Mutating a nanobody against a yeast ADF-H domain protein

Target sequence: MSNALYSFSEETLQKLRKFRFGSARSDDVQALIYQIDKTTYEIKLDESAESPITSIEELVEELPDNSPRYVVLSYPITLKDGRKSSPLVLVYWLPPTSTQSLRMLYAAALELIREKAGVSKLIEIDDEEDFEDIEEKVL

Starting nanobody sequence: DVQLVESGGGLVQPGGSLRLSCAASESISNFFLMAWYRQGPGEQRELVAVIFSSGSTIYADSVKGRFTISRDNAKNMVYLLMSNLRPEDTAVYYCNRLINGPWGQGTQVTVSS

Here is the predicted structure of the unmutated complex.
């Protein structure tokens, strides 16, 4: 039975839904960091990070330098025509110092969490400097 | 639903080479990644190689340096070039973008002298 190797708790799914609706009403950056439990293969909130994260600087500080993470990111922007938008994206944090086994573990579930988070855009980031261009990447 | 059809497997001697193909029913340029998996006799299915839409690749340690994943978006094809094959590479090989399935029938690779 290989079909449900990775899992989400009902609590995690509810938090993702609440995040989607709540972030649409916010003028602030918001992010949640998710990880995979290596023993259970559960995809869950990274409890070592304070939640919610409300700035890119805070997000960069909370990301580990040697392990992948998934980040559900809401990034409010004002478009050139004056309209406001809050794109919701999935950031795939994949630092080059990650072990091959961790890289494989996270790659296998990437499309699954994207679908469960209800986001269409994926952004690969492997270096803290890549966050400097985040506004261009979320559009 | 995307349909994926694997082909190119066969019986080969140790040290030999095979090229597996995966034909997709929809444009693969819309997928963030495509991957090859394999399942040996009595074993769980394991991820072998991944290719991202960016062109980046990741390989399992057991095949790194021997296998090459590639894709041709114009033909909606994903390939796995396997070289220096070993008996432990014997498995049914599958392509997919989702580890939870659905899975095609796969293509059998048998490495035996």
């Amino acid at each position: 039975m290989s079909n449900a190797l990775y899992s989400f708790s009902e609590e995690t799914l509810q938090k993702l839904r609440k995040f989607r609706f709540g972030s649409a009403r916010s003028d602030d950056v918001q992010a949640l960091i998710y990880q995979i439990d290596k023993t259970t293969y559960e995809i869950k909130l990274d409890e070592s990070a304070e939640s919610p994260i409300t700035s890119i600087e805070e997000l960069v500080e909370e990301l580990p330098d040697n392990s992948p993470r998934y980040v559900v990111l809401s990034y409010p922007i004002t478009l050139k025509d004056g309209r406001k938008s809050s794109p919701l994206v999935l950031v795939y944090w994949l630092p080059p110092t990650s072990t091959q086994s961790l890289r494989m573990l996270y790659a296998a579930a990437l499309e699954l969490i994207r679908e469960k988070a209800g986001v269409s855009k994926l952004i690969e980031i492997d270096d803290e400097e890549d966050f400097e261009d985040i506004e261009e990447k979320v559009l | 639903d995307v349909q994926l059809v694997e082909s190119g497997g066969g019986l080969v001697q140790p040290g030999g080479s095979l090229r597996l193909s995966c034909a997709a029913s929809e444009s693969i340029s819309n997928f963030f990644l495509m991957a090859w998996y394999r399942q040996g006799p009595g074993e769980q299915r394991e991820l072998v190689a991944v290719i991202f839409s960016s062109g980046s690749t990741i390989y399992a340690d057991s095949v790194k340096g021997r296998f090459t994943i590639s894709r041709d978006n114009a033909k909606n094809m994903v390939y796995l070039l396997m070289s220096n094959l070993r008996p432990e590479d014997t498995a049914v090989y599958y392509c997919n973008r989702l580890i939870n399935g659905p899975w095609g029938q796969g293509t059998q690779v048998t490495v035996s002298s």

The target was an ADF-H domain-containing protein from Saccharomycetales. The site centred on its helical stretch from Gln100 to Arg114, flanked by strand residues such as Tyr92 and Leu122 and by the N-terminal loop. All structures and binding effects here were predicted, and none came from an experiment. Residues are numbered sequentially along each chain, without an antibody numbering scheme. Mutations were always in the nanobody, and each mutant was built on the best design so far.

Owing to Phe52Trp, the complex was predicted to weaken. The CDR2 phenylalanine had rested against target Tyr92, and the mutant could not be placed reliably. The larger indole may have crowded that spot.

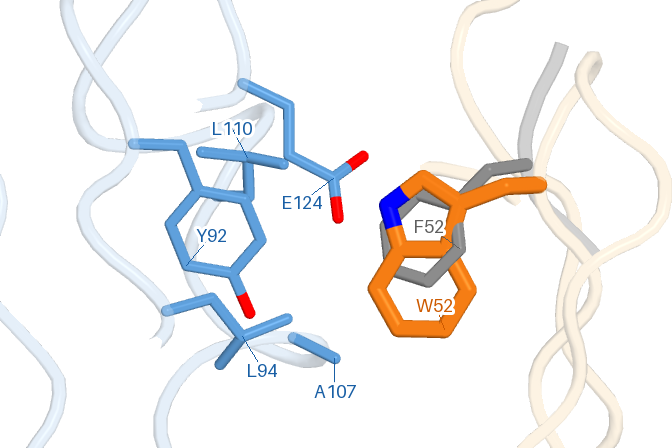
Phe52Trp near target Tyr92 and Glu124, with the old side chain gray, the new one orange and target residues blue. In every panel, a dashed line is a polar contact in that particular model; a bond that most other predictions lack is treated as absent in the text.

Once Phe31Gln/Leu33Ile was made in CDR1, the modelled grip became looser. Phe31 had only grazed target Glu111, whereas Leu33 had packed against Leu110 and Glu111. Isoleucine branches nearer the backbone and might have fitted poorly, but the pose was uncertain and either mutation could have been responsible.

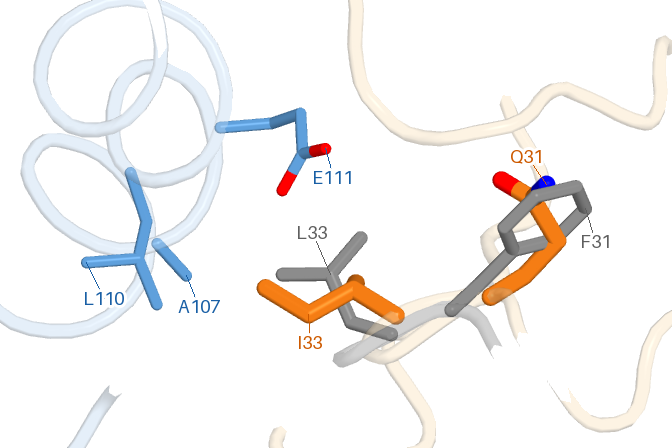
Phe31Gln/Leu33Ile near target Ala107, Leu110 and Glu111.

In predicted binding, Leu98Arg/Asn100Phe made the nanobody far inferior. In CDR3, Leu98 had leaned on target Glu111, and Asn100 had brushed the N-terminal loop and Leu112. Arginine might have paired with the glutamate, but no dependable pose emerged, perhaps because both replacements added bulk.

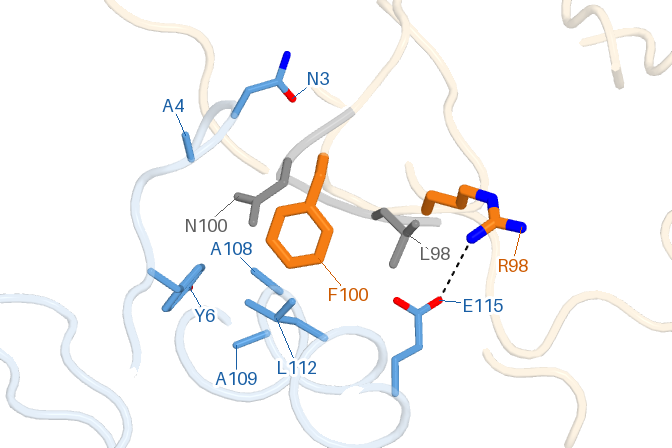
Leu98Arg/Asn100Phe near target Tyr6, Leu112 and Glu115.

Phe32Ser/Ile99Asp appeared highly detrimental to computed binding. Phe32 had covered target Leu110 and Leu122, with a backbone hydrogen bond to Glu111, while Ile99 had met Tyr6 and Ala108. The mutant had no convincing pose, plausibly because both nonpolar patches now faced polar side chains.

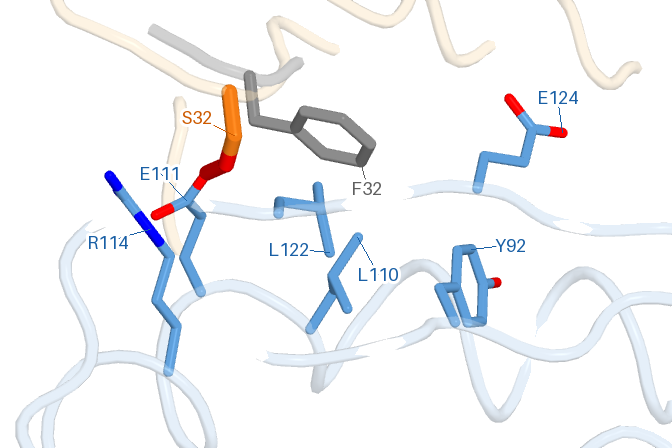
Phe32Ser near target Leu110, Arg114 and Leu122.

The Ile99Pro/Asn100Pro mutant seemed, in the model, to bind much less strongly. It replaced the isoleucine against target Tyr6 and Ala108 along with the lightly engaged asparagine, and its placement was unresolved. Consecutive prolines may have restricted CDR3 too severely.

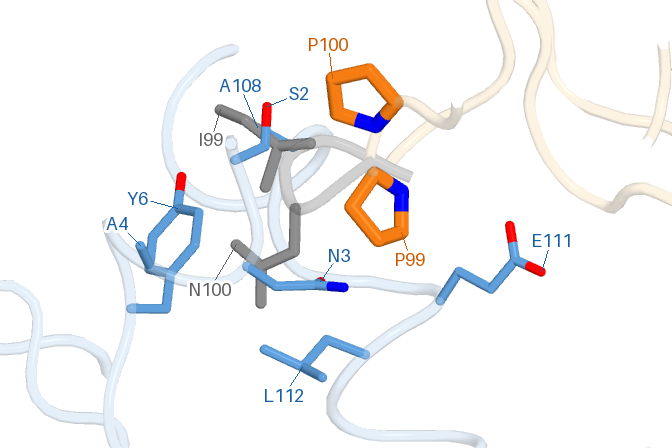
Ile99Pro/Asn100Pro near target Tyr6, Ala108 and Leu112.

With Ile58Val/Leu98Val, the predicted complex weakened. Ile58 in CDR2 had touched target Met104, and Leu98 had touched Glu111. Valine shortened both side chains, possibly costing reach, though no trustworthy pose showed which mattered.

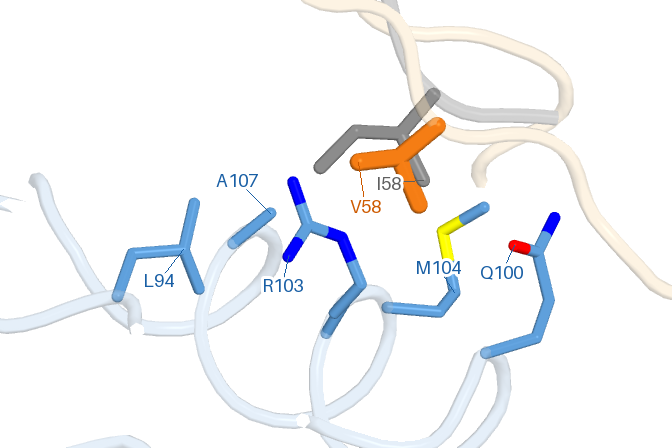
Ile58Val near target Arg103 and Met104.

After Asn100Thr, the nanobody was expected to hold the target more loosely. Asn100 had only skimmed target Ala4, Leu5, Tyr6 and Leu112, and the mutant's pose was unclear, so contacts explained little. Asparagine may have suited the loop's shape better.

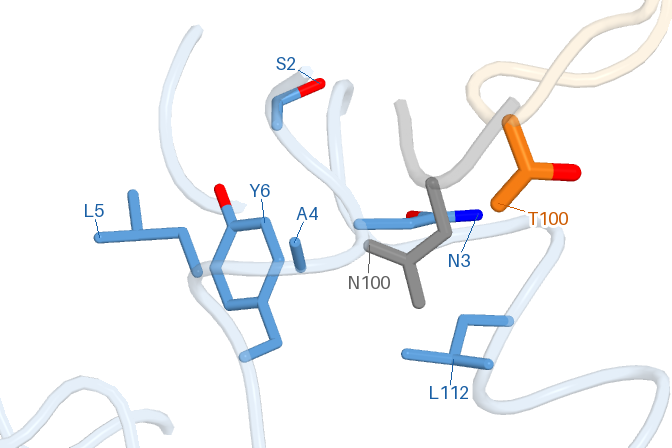
Asn100Thr beside target Ala4, Leu5, Tyr6 and Leu112.

For modelled binding, Leu98Ser/Ile99Pro made the nanobody superior, and both mutations were kept. Ser98 gave up the contact with target Glu111, while Pro99 held Tyr6 and Ala108 and added Ala109. Nanobody Val50 also reached Ala107, although Phe32 lost its backbone hydrogen bond and Arg97 its salt bridge to Glu115. A compact ring probably suited the small alanines, and the earlier double proline may have suffered from Pro100 or from retaining Leu98.

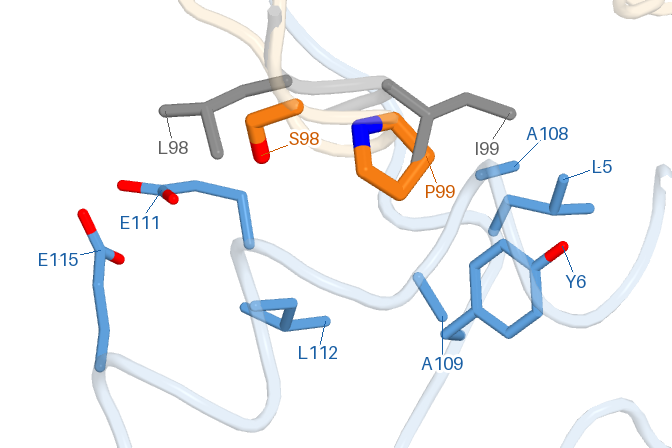
Leu98Ser/Ile99Pro near target Tyr6, Ala108, Ala109 and Glu111.

Phe52Asn/Arg97Leu looked very damaging to predicted binding. Phe52 had packed against target Tyr92, and Arg97 in CDR3 had formed a salt bridge with Glu111. Removing an aromatic contact and a charge pair together could explain why no reliable pose remained.

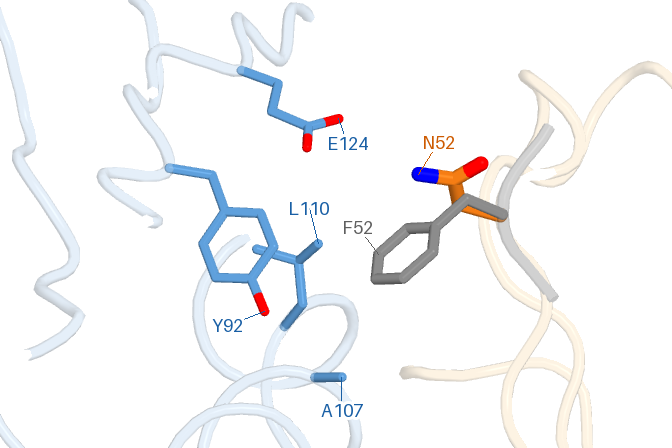
Phe52Asn near target Tyr92 and Leu110, with the mutant laid onto the earlier design's pose.

The Leu33Trp mutant was computed to bind much less strongly than the best design so far. Leu33 had sat against target Leu110, and the mutant could not be positioned with confidence. A broad, rigid ring was probably too much this close to the helix.

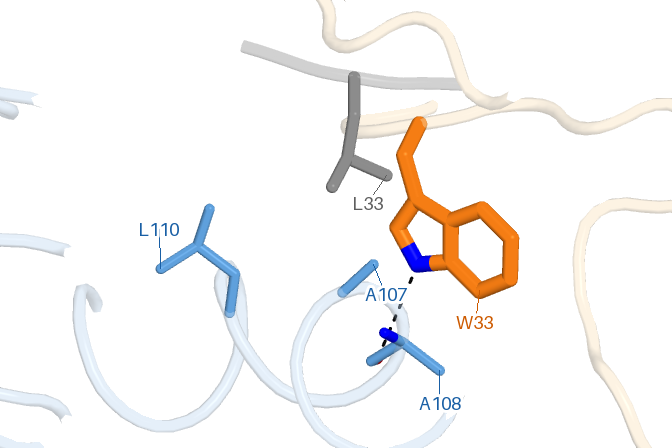
Leu33Trp facing target Ala107, Ala108 and Leu110.

Owing to Pro99Arg/Asn100Leu, the modelled complex weakened sharply. Pro99 had nestled against target Tyr6, Ala108 and Ala109, and Asn100 had touched Ala4 and hydrogen bonded to the Leu5 backbone. Arginine brought charge to a nonpolar patch, and leucine's side chain could not make that bond. Either might have left the pose unsettled.

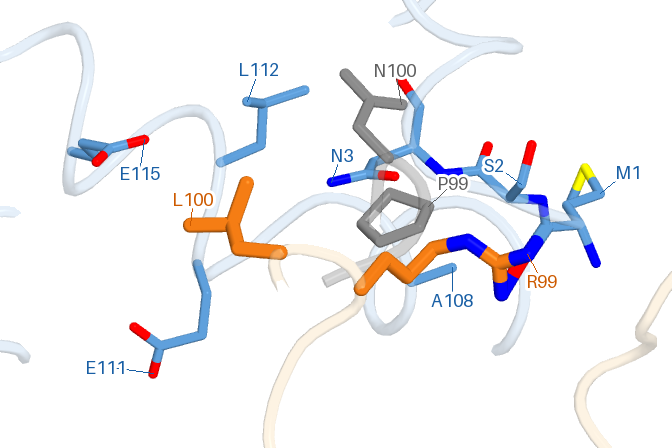
Pro99Arg/Asn100Leu near target Asn3, Ala108 and Leu112.

Once Ile58Ser/Pro102Tyr was introduced, the predicted grip was far looser, with no clear pose. Ile58 had lain against target Arg103 and Met104, which serine was probably too small and polar to cover. Pro102 had made no lasting contact, but replacing it could have disturbed CDR3.

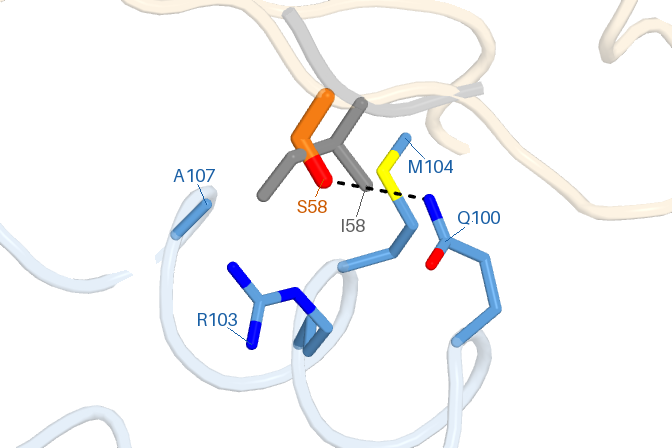
Ile58Ser near target Arg103 and Met104.

In terms of predicted binding, Ile58Leu gave a superior nanobody and was carried forward. Leucine met the same target residues, Arg103 and Met104, so no new partner explained the gain. Its branching may simply have fitted better against the methionine and the arginine's hydrocarbon stem.

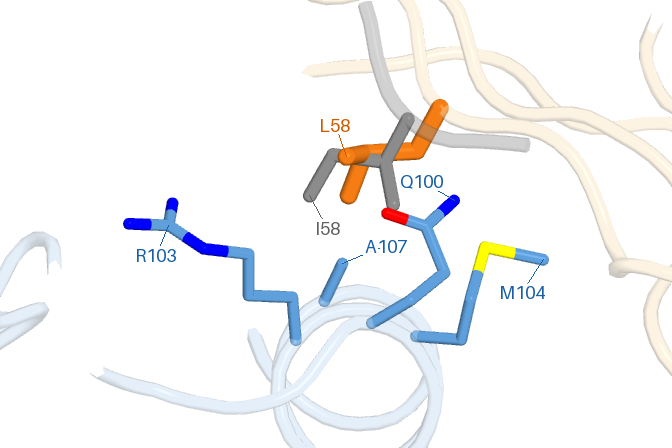
Ile58Leu near target Gln100, Arg103 and Met104.

Phe31Tyr/Phe52Leu appeared beneficial to modelled binding, and both were retained. Tyr31 just reached target Glu111, where Phe31 had lacked a steady contact. Phe52 had by then been resting on Ala107, whereas Leu52 packed against Tyr92 and Glu124. Nanobody Phe32 also gained packing with Leu90 and Glu111 and recovered its backbone hydrogen bond. The smaller leucine may have let the loops settle, though neither mutation was tested alone.

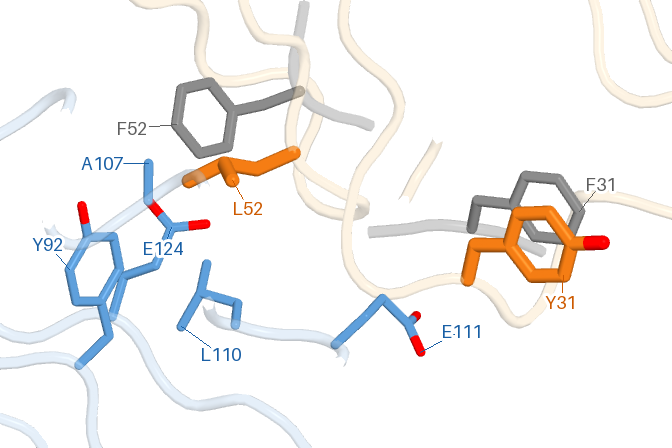
Phe31Tyr/Phe52Leu near target Tyr92, Glu111 and Glu124.

It seemed from the prediction that the Leu52Arg mutant bound far less strongly. Arginine formed a salt bridge with target Glu124 but gave up leucine's packing there and on Tyr92, and Phe32 lost its contacts with Leu90 and Glu111. The charge pair apparently could not repay the lost fit.

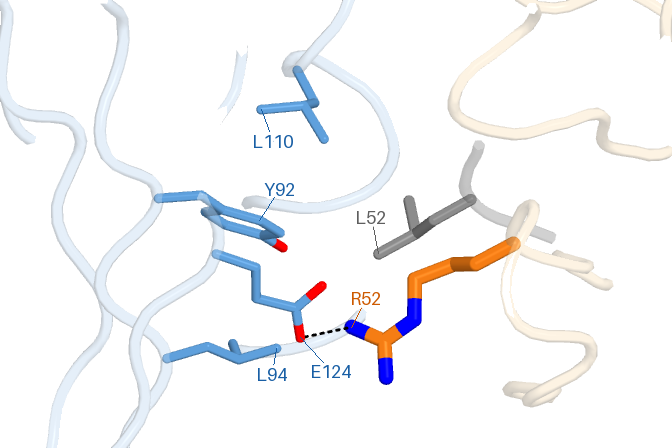
Leu52Arg near target Tyr92 and Glu124.

Owing to Leu33Arg, the computed complex strengthened, making this the best design so far. Leucine had packed against target Leu110 and Glu111. Arginine kept Leu110, added Ala108 and hydrogen bonded to the backbones of Ala107 and Ala108, although Phe32 stopped packing on Glu111. Unlike tryptophan, its slender, flexible chain could presumably reach the helix carbonyls without crowding.

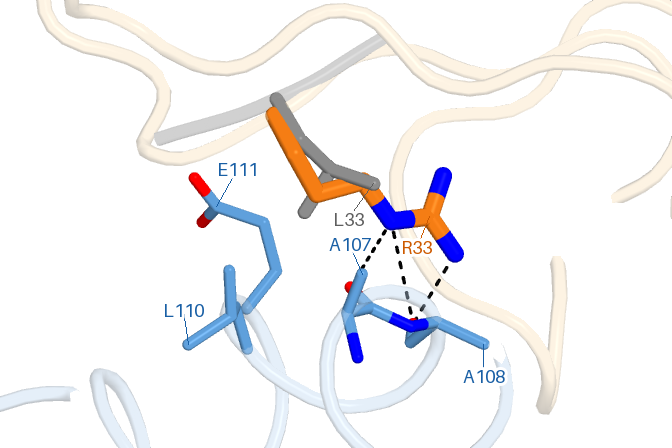
Leu33Arg near target Ala107, Ala108 and Leu110.

Once Phe32Ile/Tyr59Val was made, the nanobody was predicted to grip more loosely. Ile32 still touched target Leu110, Arg114 and Leu122, but lost Leu90, Val119, Ser120, Lys121 and the backbone hydrogen bond to Glu111. Val59 in CDR2 preserved the backbone bond to Gln100, and framework Leu47 gained Ala108. The missing phenyl ring was therefore the likelier cause, though it was not isolated.

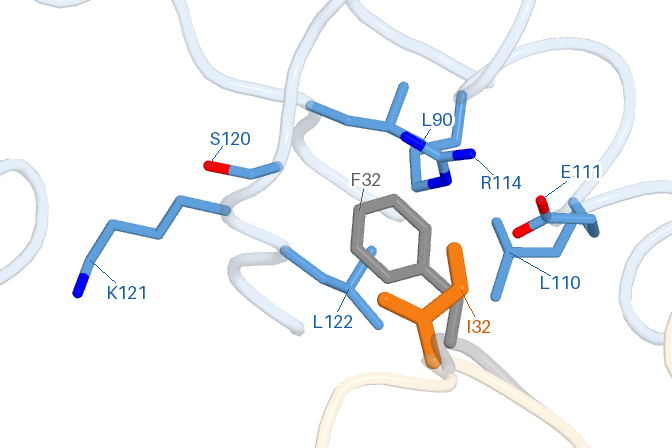
Phe32Ile near target Leu90, Leu110, Arg114 and Leu122.

The best design overall carried Phe31Tyr/Leu33Arg/Phe52Leu/Ile58Leu/Leu98Ser/Ile99Pro. It had a confidently modelled interface and was predicted to bind far better than the starting nanobody.

Final sequence: DVQLVESGGGLVQPGGSLRLSCAASESISNYFRMAWYRQGPGEQRELVAVILSSGSTLYADSVKGRFTISRDNAKNMVYLLMSNLRPEDTAVYYCNRSPNGPWGQGTQVTVSS

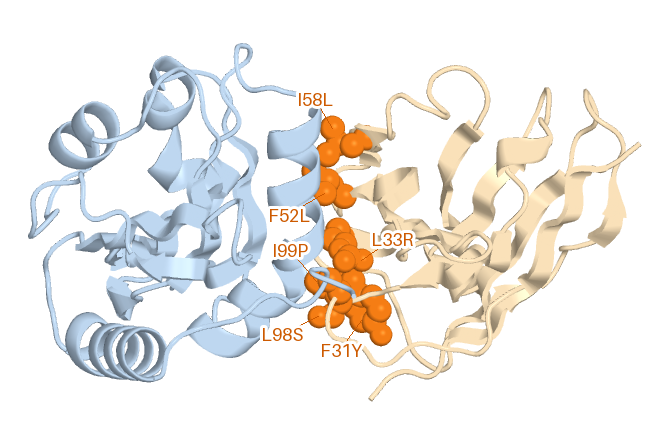
The final complex, with the target pale blue, the nanobody pale orange and side chains that differ from the start as orange spheres.

For this target, the predictions favored nonpolar packing supported by well-placed polar contacts. On the nanobody, that meant phenylalanine at 32 for the pocket around target Leu90, Leu110 and Leu122, arginine at 33 for the helix backbone, and leucines at 52 and 58 for Tyr92 and Met104. In CDR3, they favored Ser98 together with Pro99 against target Tyr6 and the helix alanines, while keeping Arg97 for Glu111 and Asn100 for the N-terminal loop. Nanobody Ser54 and Ser56 also hydrogen bonded to target Glu124, though neither was varied.

The predictions disfavored tryptophan at 33 or 52, threonine at 100, and arginine at 52 despite its salt bridge. Smaller side chains at 32 or 58 and charges at 99 also fared poorly, but that evidence came only from double mutants.